The target is peptide methionine sulfoxide reductase MsrB: MEKIQKSDEEWKKILTPEQYRITRKRGTEAPFTGKYNRHKEKGVYRCASCGLELFGSETKFDSGSGWPSFWAPVKPENIQTEIDNSLSMERIEARCPRCGAHLGHVFDDGPPPSGKRYCINSAALDFKKKESPRHSP

The starting binder is an antibody Fv: VH: EVQLVQSGAEVKKPGSSVKVSCKASGYTFNIYSISWVRQAPGQGLEWMGEIIPGFDIIYYAQKFQGRVTITADESTSTAYMELSSLRSEDTAVYYCARKGLGYGNELAYWGQGTLVTVSS VL: NFMLTQPHSVSESPGKTVTISCTRSSGSIGRSTVQWYQQRPGSAPTTVIYRNTNRPSGVPDRFSGSIDSSSNSASLTISGLKTEDEADYYCQSYDLLRFEDVFGGGTKLTVL

Folding the sequences together gives this model.
Amino acid sequence: MEKIQKSDEEWKKILTPEQYRITRKRGTEAPFTGKYNRHKEKGVYRCASCGLELFGSETKFDSGSGWPSFWAPVKPENIQTEIDNSLSMERIEARCPRCGAHLGHVFDDGPPPSGKRYCINSAALDFKKKESPRHSP
Amino acid sequence: EVQLVQSGAEVKKPGSSVKVSCKASGYTFNIYSISWVRQAPGQGLEWMGEIIPGFDIIYYAQKFQGRVTITADESTSTAYMELSSLRSEDTAVYYCARKGLGYGNELAYWGQGTLVTVSS
Amino acid sequence: NFMLTQPHSVSESPGKTVTISCTRSSGSIGRSTVQWYQQRPGSAPTTVIYRNTNRPSGVPDRFSGSIDSSSNSASLTISGLKTEDEADYYCQSYDLLRFEDVFGGGTKLTVL
Repeated sequence: MEKIQKSDEEWKKILTPEQYRITRKRGTEAPFTGKYNRHKEKGVYRCASCGLELFGSETKFDSGSGWPSFWAPVKPENIQTEIDNSLSMERIEARCPRCGAHLGHVFDDGPPPSGKRYCINSAALDFKKKESPRHSP
Repeated sequence: EVQLVQSGAEVKKPGSSVKVSCKASGYTFNIYSISWVRQAPGQGLEWMGEIIPGFDIIYYAQKFQGRVTITADESTSTAYMELSSLRSEDTAVYYCARKGLGYGNELAYWGQGTLVTVSS
Repeated sequence: NFMLTQPHSVSESPGKTVTISCTRSSGSIGRSTVQWYQQRPGSAPTTVIYRNTNRPSGVPDRFSGSIDSSSNSASLTISGLKTEDEADYYCQSYDLLRFEDVFGGGTKLTVL
């Protein structure tokens, strides 16, 4: 996977202020406020910064946490994890491997099939609805 | 009700490959991961990888990356683990296991195990 | 990557209490949940504790699990030991950095 590197100033020009705060400054949106928290359309959630496909709608579930939650990425290599020591307890950060965007965190308390919960900021995602071929009537 | 039935014991020569099967029944095959865990004689449990059938999502333990291939056949509800370039230290009982019904990472259902012996 | 370290063996008399430790080498024990398995010779493992403290249906309440953040460890405690508890015991947790399940080295419990 070829990496994308841009300066903070370049990212500020192409991201909204909230996208920049979340993805480049490791912010967290308030719970129950993100546009994808209760979103249920079929499609793919891409990295808001670089467009890499991250999560499919079929892996999305309602965790009750107030953030979009997924039990797996579209491919294991499309999520990078890092230790996050920013709070009194350790968490595992989920990052976009292509552009380094902060996405959220991953936990091992999720549902089947995987038992994992990717807890992701809506501002880090850009949903693309899956287009189905029209059937002839 | 949930059953995981594995293929029989195998004797292999160094440098060859082995493919162990795990036939699942009593549940909807595609909605739970299948993990592979081995245990050398007198040794502990060692996780090798897992597959989420139906989504073709596969994780491999770094130790086995490049030597292990995990696949699944939805039409027969069967998972497979193939280990290549066998060495004597690969002699072990190989288990398949499925996660439990609840949230989290418990391996609640186990196959009977398949003994693979690697000898010259 | 982290390791889970267990004592190689423990022994205790029937009716007594034993505690088997599971110490995480790096990162917080609380980062991921801990499961415990019992294995008798010639058999596949069976769960005795999942998600740190829960017992599956059919596991006696004399089996309990706990987490100790100060020692960065999990423990399996078996009270009222019976000869049928003699087995190997494994802890297991998940490595969210490598996406791997990690087992402890195992503990042989002897009931004398």

The site centres on a target loop running from Asp108 to Lys116. The heavy chain meets this loop and a patch around Trp71, while the light chain reaches from the loop to the strands carrying Thr81, Ile92 and Val106.

Binder residues are prefixed H: or L: for the heavy or light chain, and target residues have no prefix. Numbering is sequential along each chain. All structures and outcomes here are computed predictions, with nothing measured at the bench. Each trial changes the best design so far, the incumbent, and is compared with it.

## Trial 1: L:F99Q

Problem: What happens when L:Phe99, in CDR-L3, becomes glutamine?

Solution: Computed binding goes up, and this design becomes the incumbent. The phenylalanine rests against Thr81, whereas glutamine hydrogen-bonds to Tyr118. Nearby, L:Leu96 loses its backbone hydrogen bond to Thr81, and L:Leu97 its contact with Ile92. The new polar pairing seems to outweigh those losses.

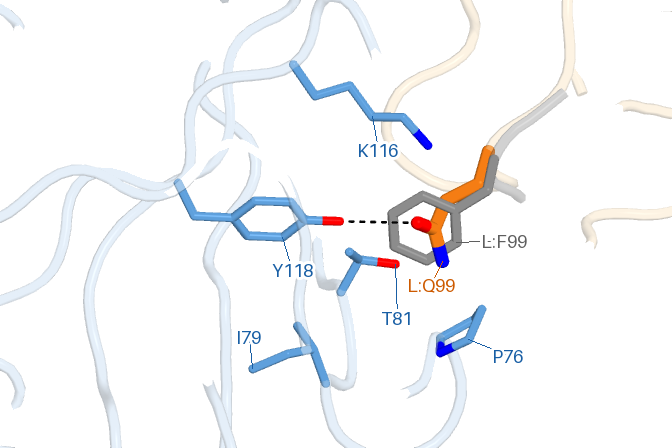
L:F99Q near Thr81, Lys116 and Tyr118, with the old side chain gray, the new one orange and target residues blue. Each close-up shows one of several predicted models, with close polar atoms joined by dashes; a bond that most other predictions lack is treated as absent in the text.

## Trial 2: H:Y103L

Problem: How does leucine fare in place of H:Tyr103, in CDR-H3?

Solution: The modelled interaction gets weaker, so tyrosine stays. Its ring lies along Asp109, Gly110 and Pro111, but leucine reaches only Pro111. H:Lys99 also stops packing against Ser114. A broad, flat ring probably covers this stretch of loop better than a branched side chain can.

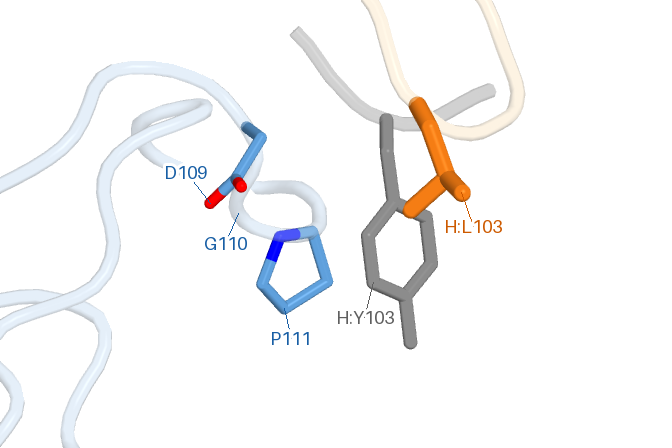
H:Y103L beside Asp109, Gly110 and Pro111.

## Trial 3: L:L97I

Problem: What comes of swapping L:Leu97, in CDR-L3, for its isomer isoleucine?

Solution: Computed binding goes down, and the change is dropped. Isoleucine keeps the backbone hydrogen bond to Thr81 and the packing against Thr81, Glu82 and Ile83. It even adds Ile92, while L:Leu96 regains its bond to Thr81. These contacts do not explain the decline.

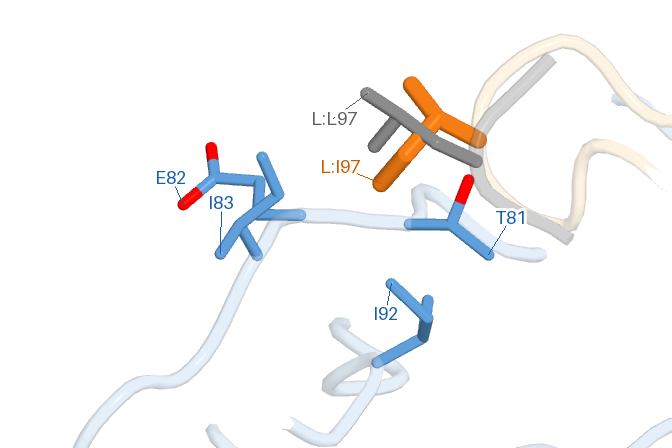
L:L97I with Thr81, Glu82, Ile83 and Ile92.

## Trial 4: H:K99L

Problem: What if H:Lys99, in CDR-H3, becomes an uncharged leucine?

Solution: The modelled interaction gets stronger, and the change is carried forward. Leucine still sits against Ser114, though it cannot make lysine's hydrogen bond to that residue's backbone. In the starting model the lysine lies close to the target's Lys116, so removing a positive charge may ease repulsion or the cost of burying it.

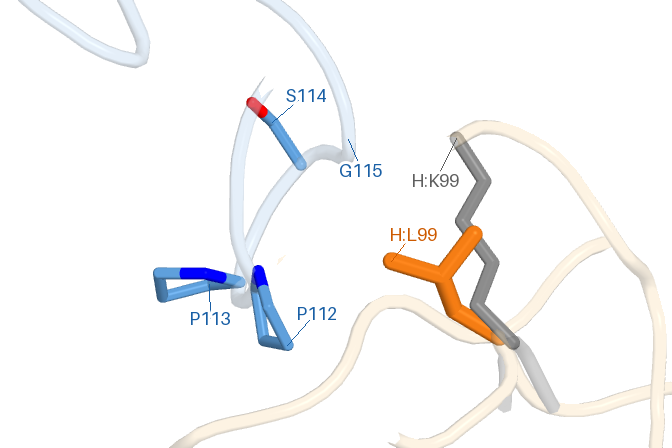
H:K99L beside the target loop from Pro112 to Gly115.

## Trial 5: H:L99Y

Problem: How does tyrosine compare with the new leucine at that position?

Solution: Computed binding falls sharply, so H:Leu99 remains. Both side chains touch Ser114, and H:Asn105 gains a hydrogen bond to Asp108, leaving no obvious cause among the contacts. The rigid ring may be too bulky for a space that takes leucine or lysine.

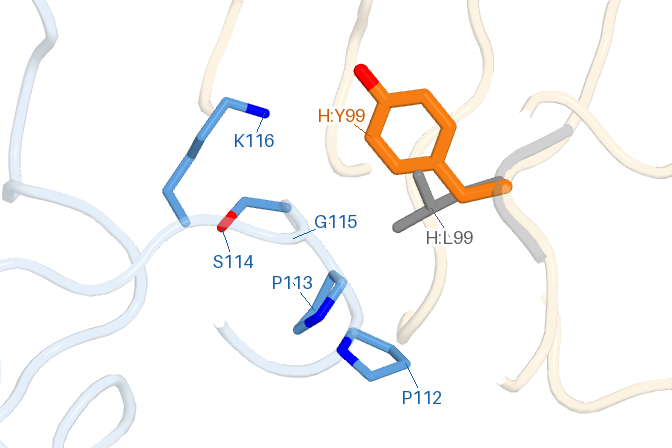
H:L99Y beside the target loop from Pro112 to Lys116.

## Trial 6: H:Y103F

Problem: What happens if H:Tyr103 sheds its hydroxyl to become phenylalanine?

Solution: Computed binding is about level, and the incumbent stands. Phenylalanine covers Asp109, Gly110 and Pro111 just as tyrosine does. Together with the leucine trial, this suggests that the ring does the work and the hydroxyl adds little.

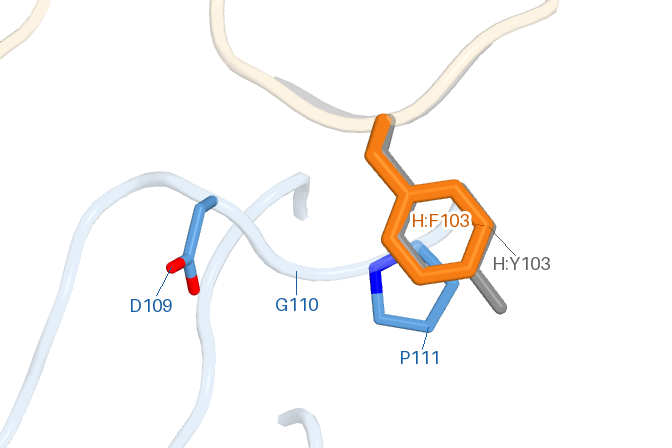
H:Y103F with Asp109, Gly110 and Pro111.

## Trial 7: H:N105E

Problem: What does a negatively charged glutamate do in place of H:Asn105, in CDR-H3?

Solution: The modelled interaction gets much weaker, and the change is discarded. Asparagine touches Lys116 and hydrogen-bonds to it, whereas glutamate only lies against Gly115. A new salt bridge between H:Glu50 and Lys116 does not rescue the design. One plausible cost is bringing negative charge to a loop that already carries Asp108 and Asp109.

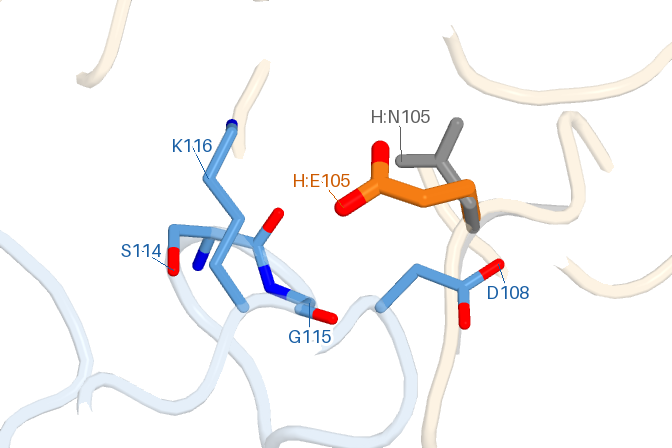
H:N105E among Asp108, Ser114, Gly115 and Lys116.

## Trial 8: L:L96M

Problem: How does the design respond when L:Leu96, in CDR-L3, becomes methionine?

Solution: Computed binding drops steeply, so leucine is kept. Either residue contacts Ile92, Val106, Phe107 and Asp108, and methionine adds a backbone hydrogen bond to Thr81. The contacts alone cannot account for the loss. Perhaps leucine's branched shape fits this largely hydrophobic patch better than a longer, more flexible chain.

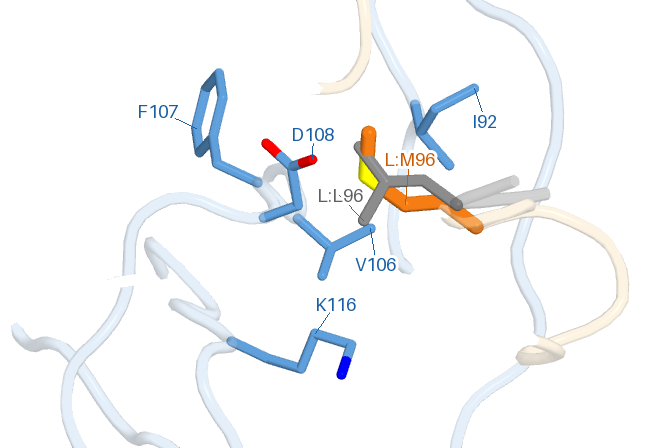
L:L96M with Ile92, Val106, Phe107 and Asp108.

## Trial 9: H:F55W

Problem: What follows from enlarging H:Phe55, in CDR-H2, to tryptophan?

Solution: The modelled interaction is essentially unchanged, and phenylalanine stays. Both rings lean on Glu58 and Trp71. The site appears to have room for the larger ring, but tryptophan finds no new partner there.

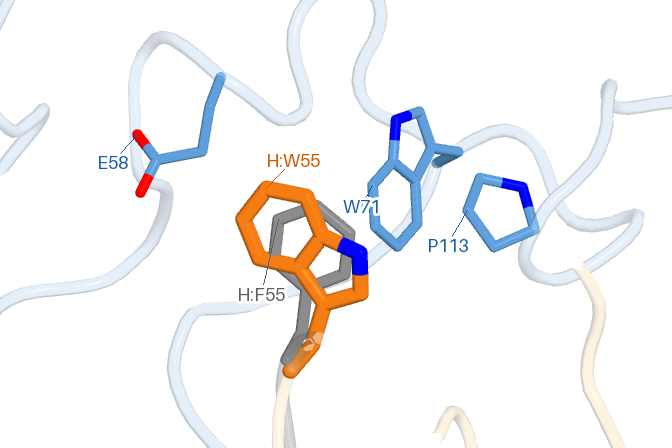
H:F55W near Glu58, Trp71 and Pro113.

## Trial 10: L:R31F

Problem: What if L:Arg31, in CDR-L1, is exchanged for phenylalanine?

Solution: Computed binding goes down, leaving the incumbent in place. Arginine packs against Glu90 and Ile92 and forms a salt bridge with Glu90. Phenylalanine extends the packing to Ile83 and Arg91 but cannot pair charges, and L:Leu96 trades its Asp108 contact for a backbone bond to Thr81. The wider packing apparently fails to replace what arginine offers.

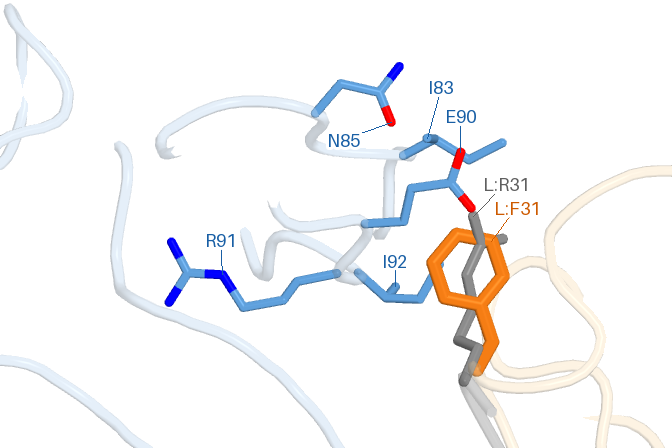
L:R31F among Ile83, Glu90, Arg91 and Ile92.

## Trial 11: L:Y94W

Problem: How does tryptophan do in place of L:Tyr94, in CDR-L3?

Solution: Computed binding holds about steady, so the change is not adopted. Each aromatic side chain rests against Asp108 and Lys116, which suggests that either supplies enough surface in this incumbent.

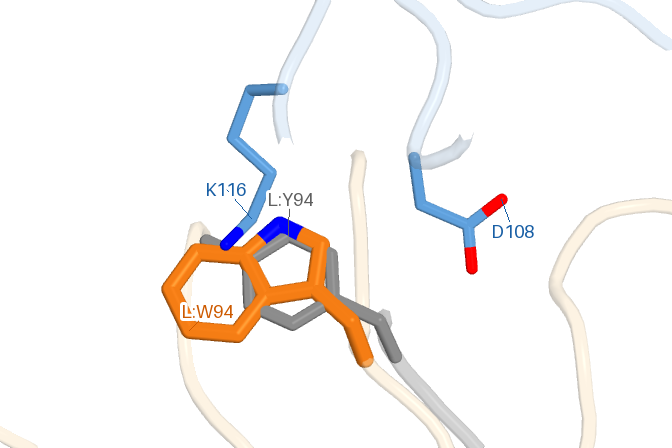
L:Y94W beside Asp108 and Lys116.

## Trial 12: L:G27N

Problem: What happens when L:Gly27, in CDR-L1, becomes asparagine?

Solution: The modelled interaction stays about as strong, and glycine is retained. Both residues merely graze Glu90. L:Ser28 loses its backbone hydrogen bond to Glu90, and L:Arg31 loses its salt bridge and its contact with Ile92. That these losses cost so little cautions against blaming the L:R31F result on the salt bridge alone.

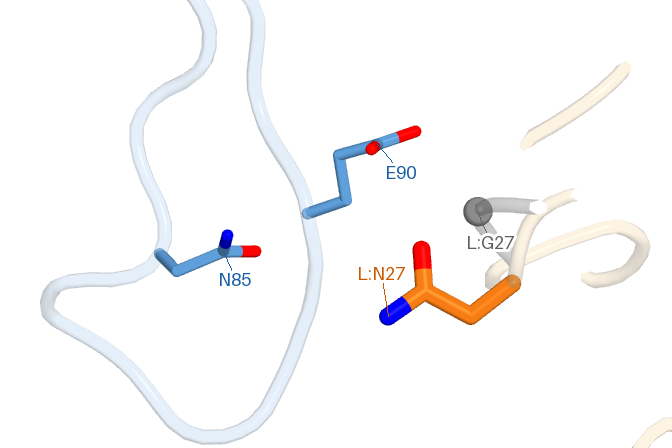
L:G27N near Asn85 and Glu90.

## Trial 13: L:S32F

Problem: What is the effect of replacing L:Ser32, also in CDR-L1, with phenylalanine?

Solution: Computed binding goes down a long way, and serine stays. Serine only brushes Asp108, while the ring settles against Glu90 and Ile92. L:Arg31 loses its Glu90 salt bridge and Ile92 contact and meets Met89 instead. L:Thr33 gains packing with Asp108 and L:Leu96 a backbone bond to Thr81, but these do not compensate. The ring may crowd this part of the interface, since similar L:Arg31 losses are tolerated with L:G27N.

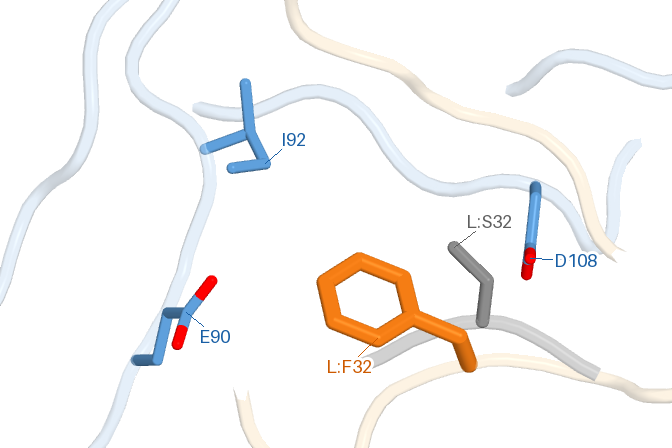
L:S32F with Glu90, Ile92 and Asp108.

## Trial 14: H:N105R

Problem: What does a positively charged arginine do in place of H:Asn105?

Solution: The modelled interaction gets stronger, making this the incumbent. Arginine gives up asparagine's contacts with Lys116, hydrogen-bonds to the backbone of Ser114 and lies against Gly115. Lys116 now forms hydrogen bonds with L:Tyr94 and L:Gln99, and L:Ser28 gains packing against Glu90. Glutamate also touches Gly115, so the benefit more likely comes from the rearranged hydrogen bonds, perhaps helped by positive charge near Asp108.

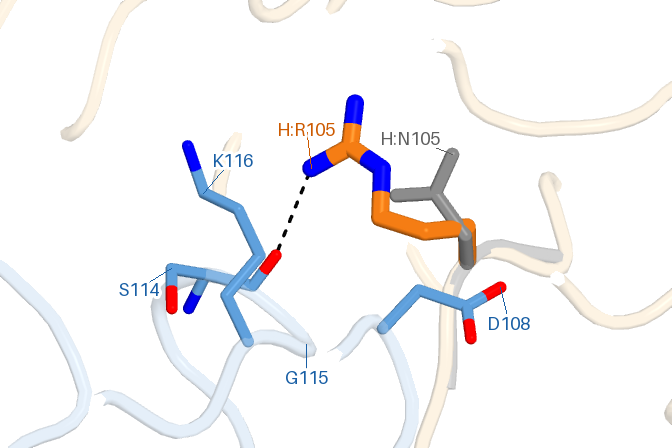
H:N105R among Asp108, Ser114, Gly115 and Lys116.

## The resulting design

The best design overall carries L:F99Q, H:K99L and H:N105R. Its computed binding is far stronger than that of the start, and its interface is predicted with confidence.

Its sequence is: VH: EVQLVQSGAEVKKPGSSVKVSCKASGYTFNIYSISWVRQAPGQGLEWMGEIIPGFDIIYYAQKFQGRVTITADESTSTAYMELSSLRSEDTAVYYCARLGLGYGRELAYWGQGTLVTVSS VL: NFMLTQPHSVSESPGKTVTISCTRSSGSIGRSTVQWYQQRPGSAPTTVIYRNTNRPSGVPDRFSGSIDSSSNSASLTISGLKTEDEADYYCQSYDLLRQEDVFGGGTKLTVL

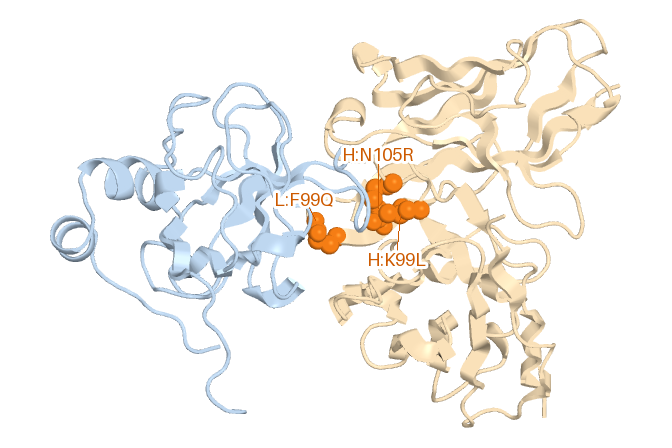
The whole final complex, with the target pale blue, the binder pale orange and the side chains changed from the start as orange spheres.

## What this target wants

Along the Asp108 to Lys116 loop, the predictions favor an aromatic ring at H:103, leucine over lysine or tyrosine at H:99, and arginine at H:105. Backbone hydrogen bonds from H:Ser33 to Pro113 and from H:Gly104 to Gly110 also hold this loop in the model, though no trial changes those residues. Around Lys116 and Tyr118, polar glutamine is preferred to phenylalanine at L:99.

On the strands, the predictions favor leucine at L:96 and L:97, with arginine at L:31 and a small residue at L:32 toward Glu90. The aromatic positions H:55 and L:94 accept tryptophan without a clear gain, although the hydrogen bond from L:Tyr94 to Lys116 appears only after that comparison.

The changes to avoid most, judging by predicted losses, are a large ring at H:99 or L:32, glutamate at H:105 and methionine at L:96. Extra contacts are an unreliable guide on this surface, since several variants touch more of the target while their computed binding goes down.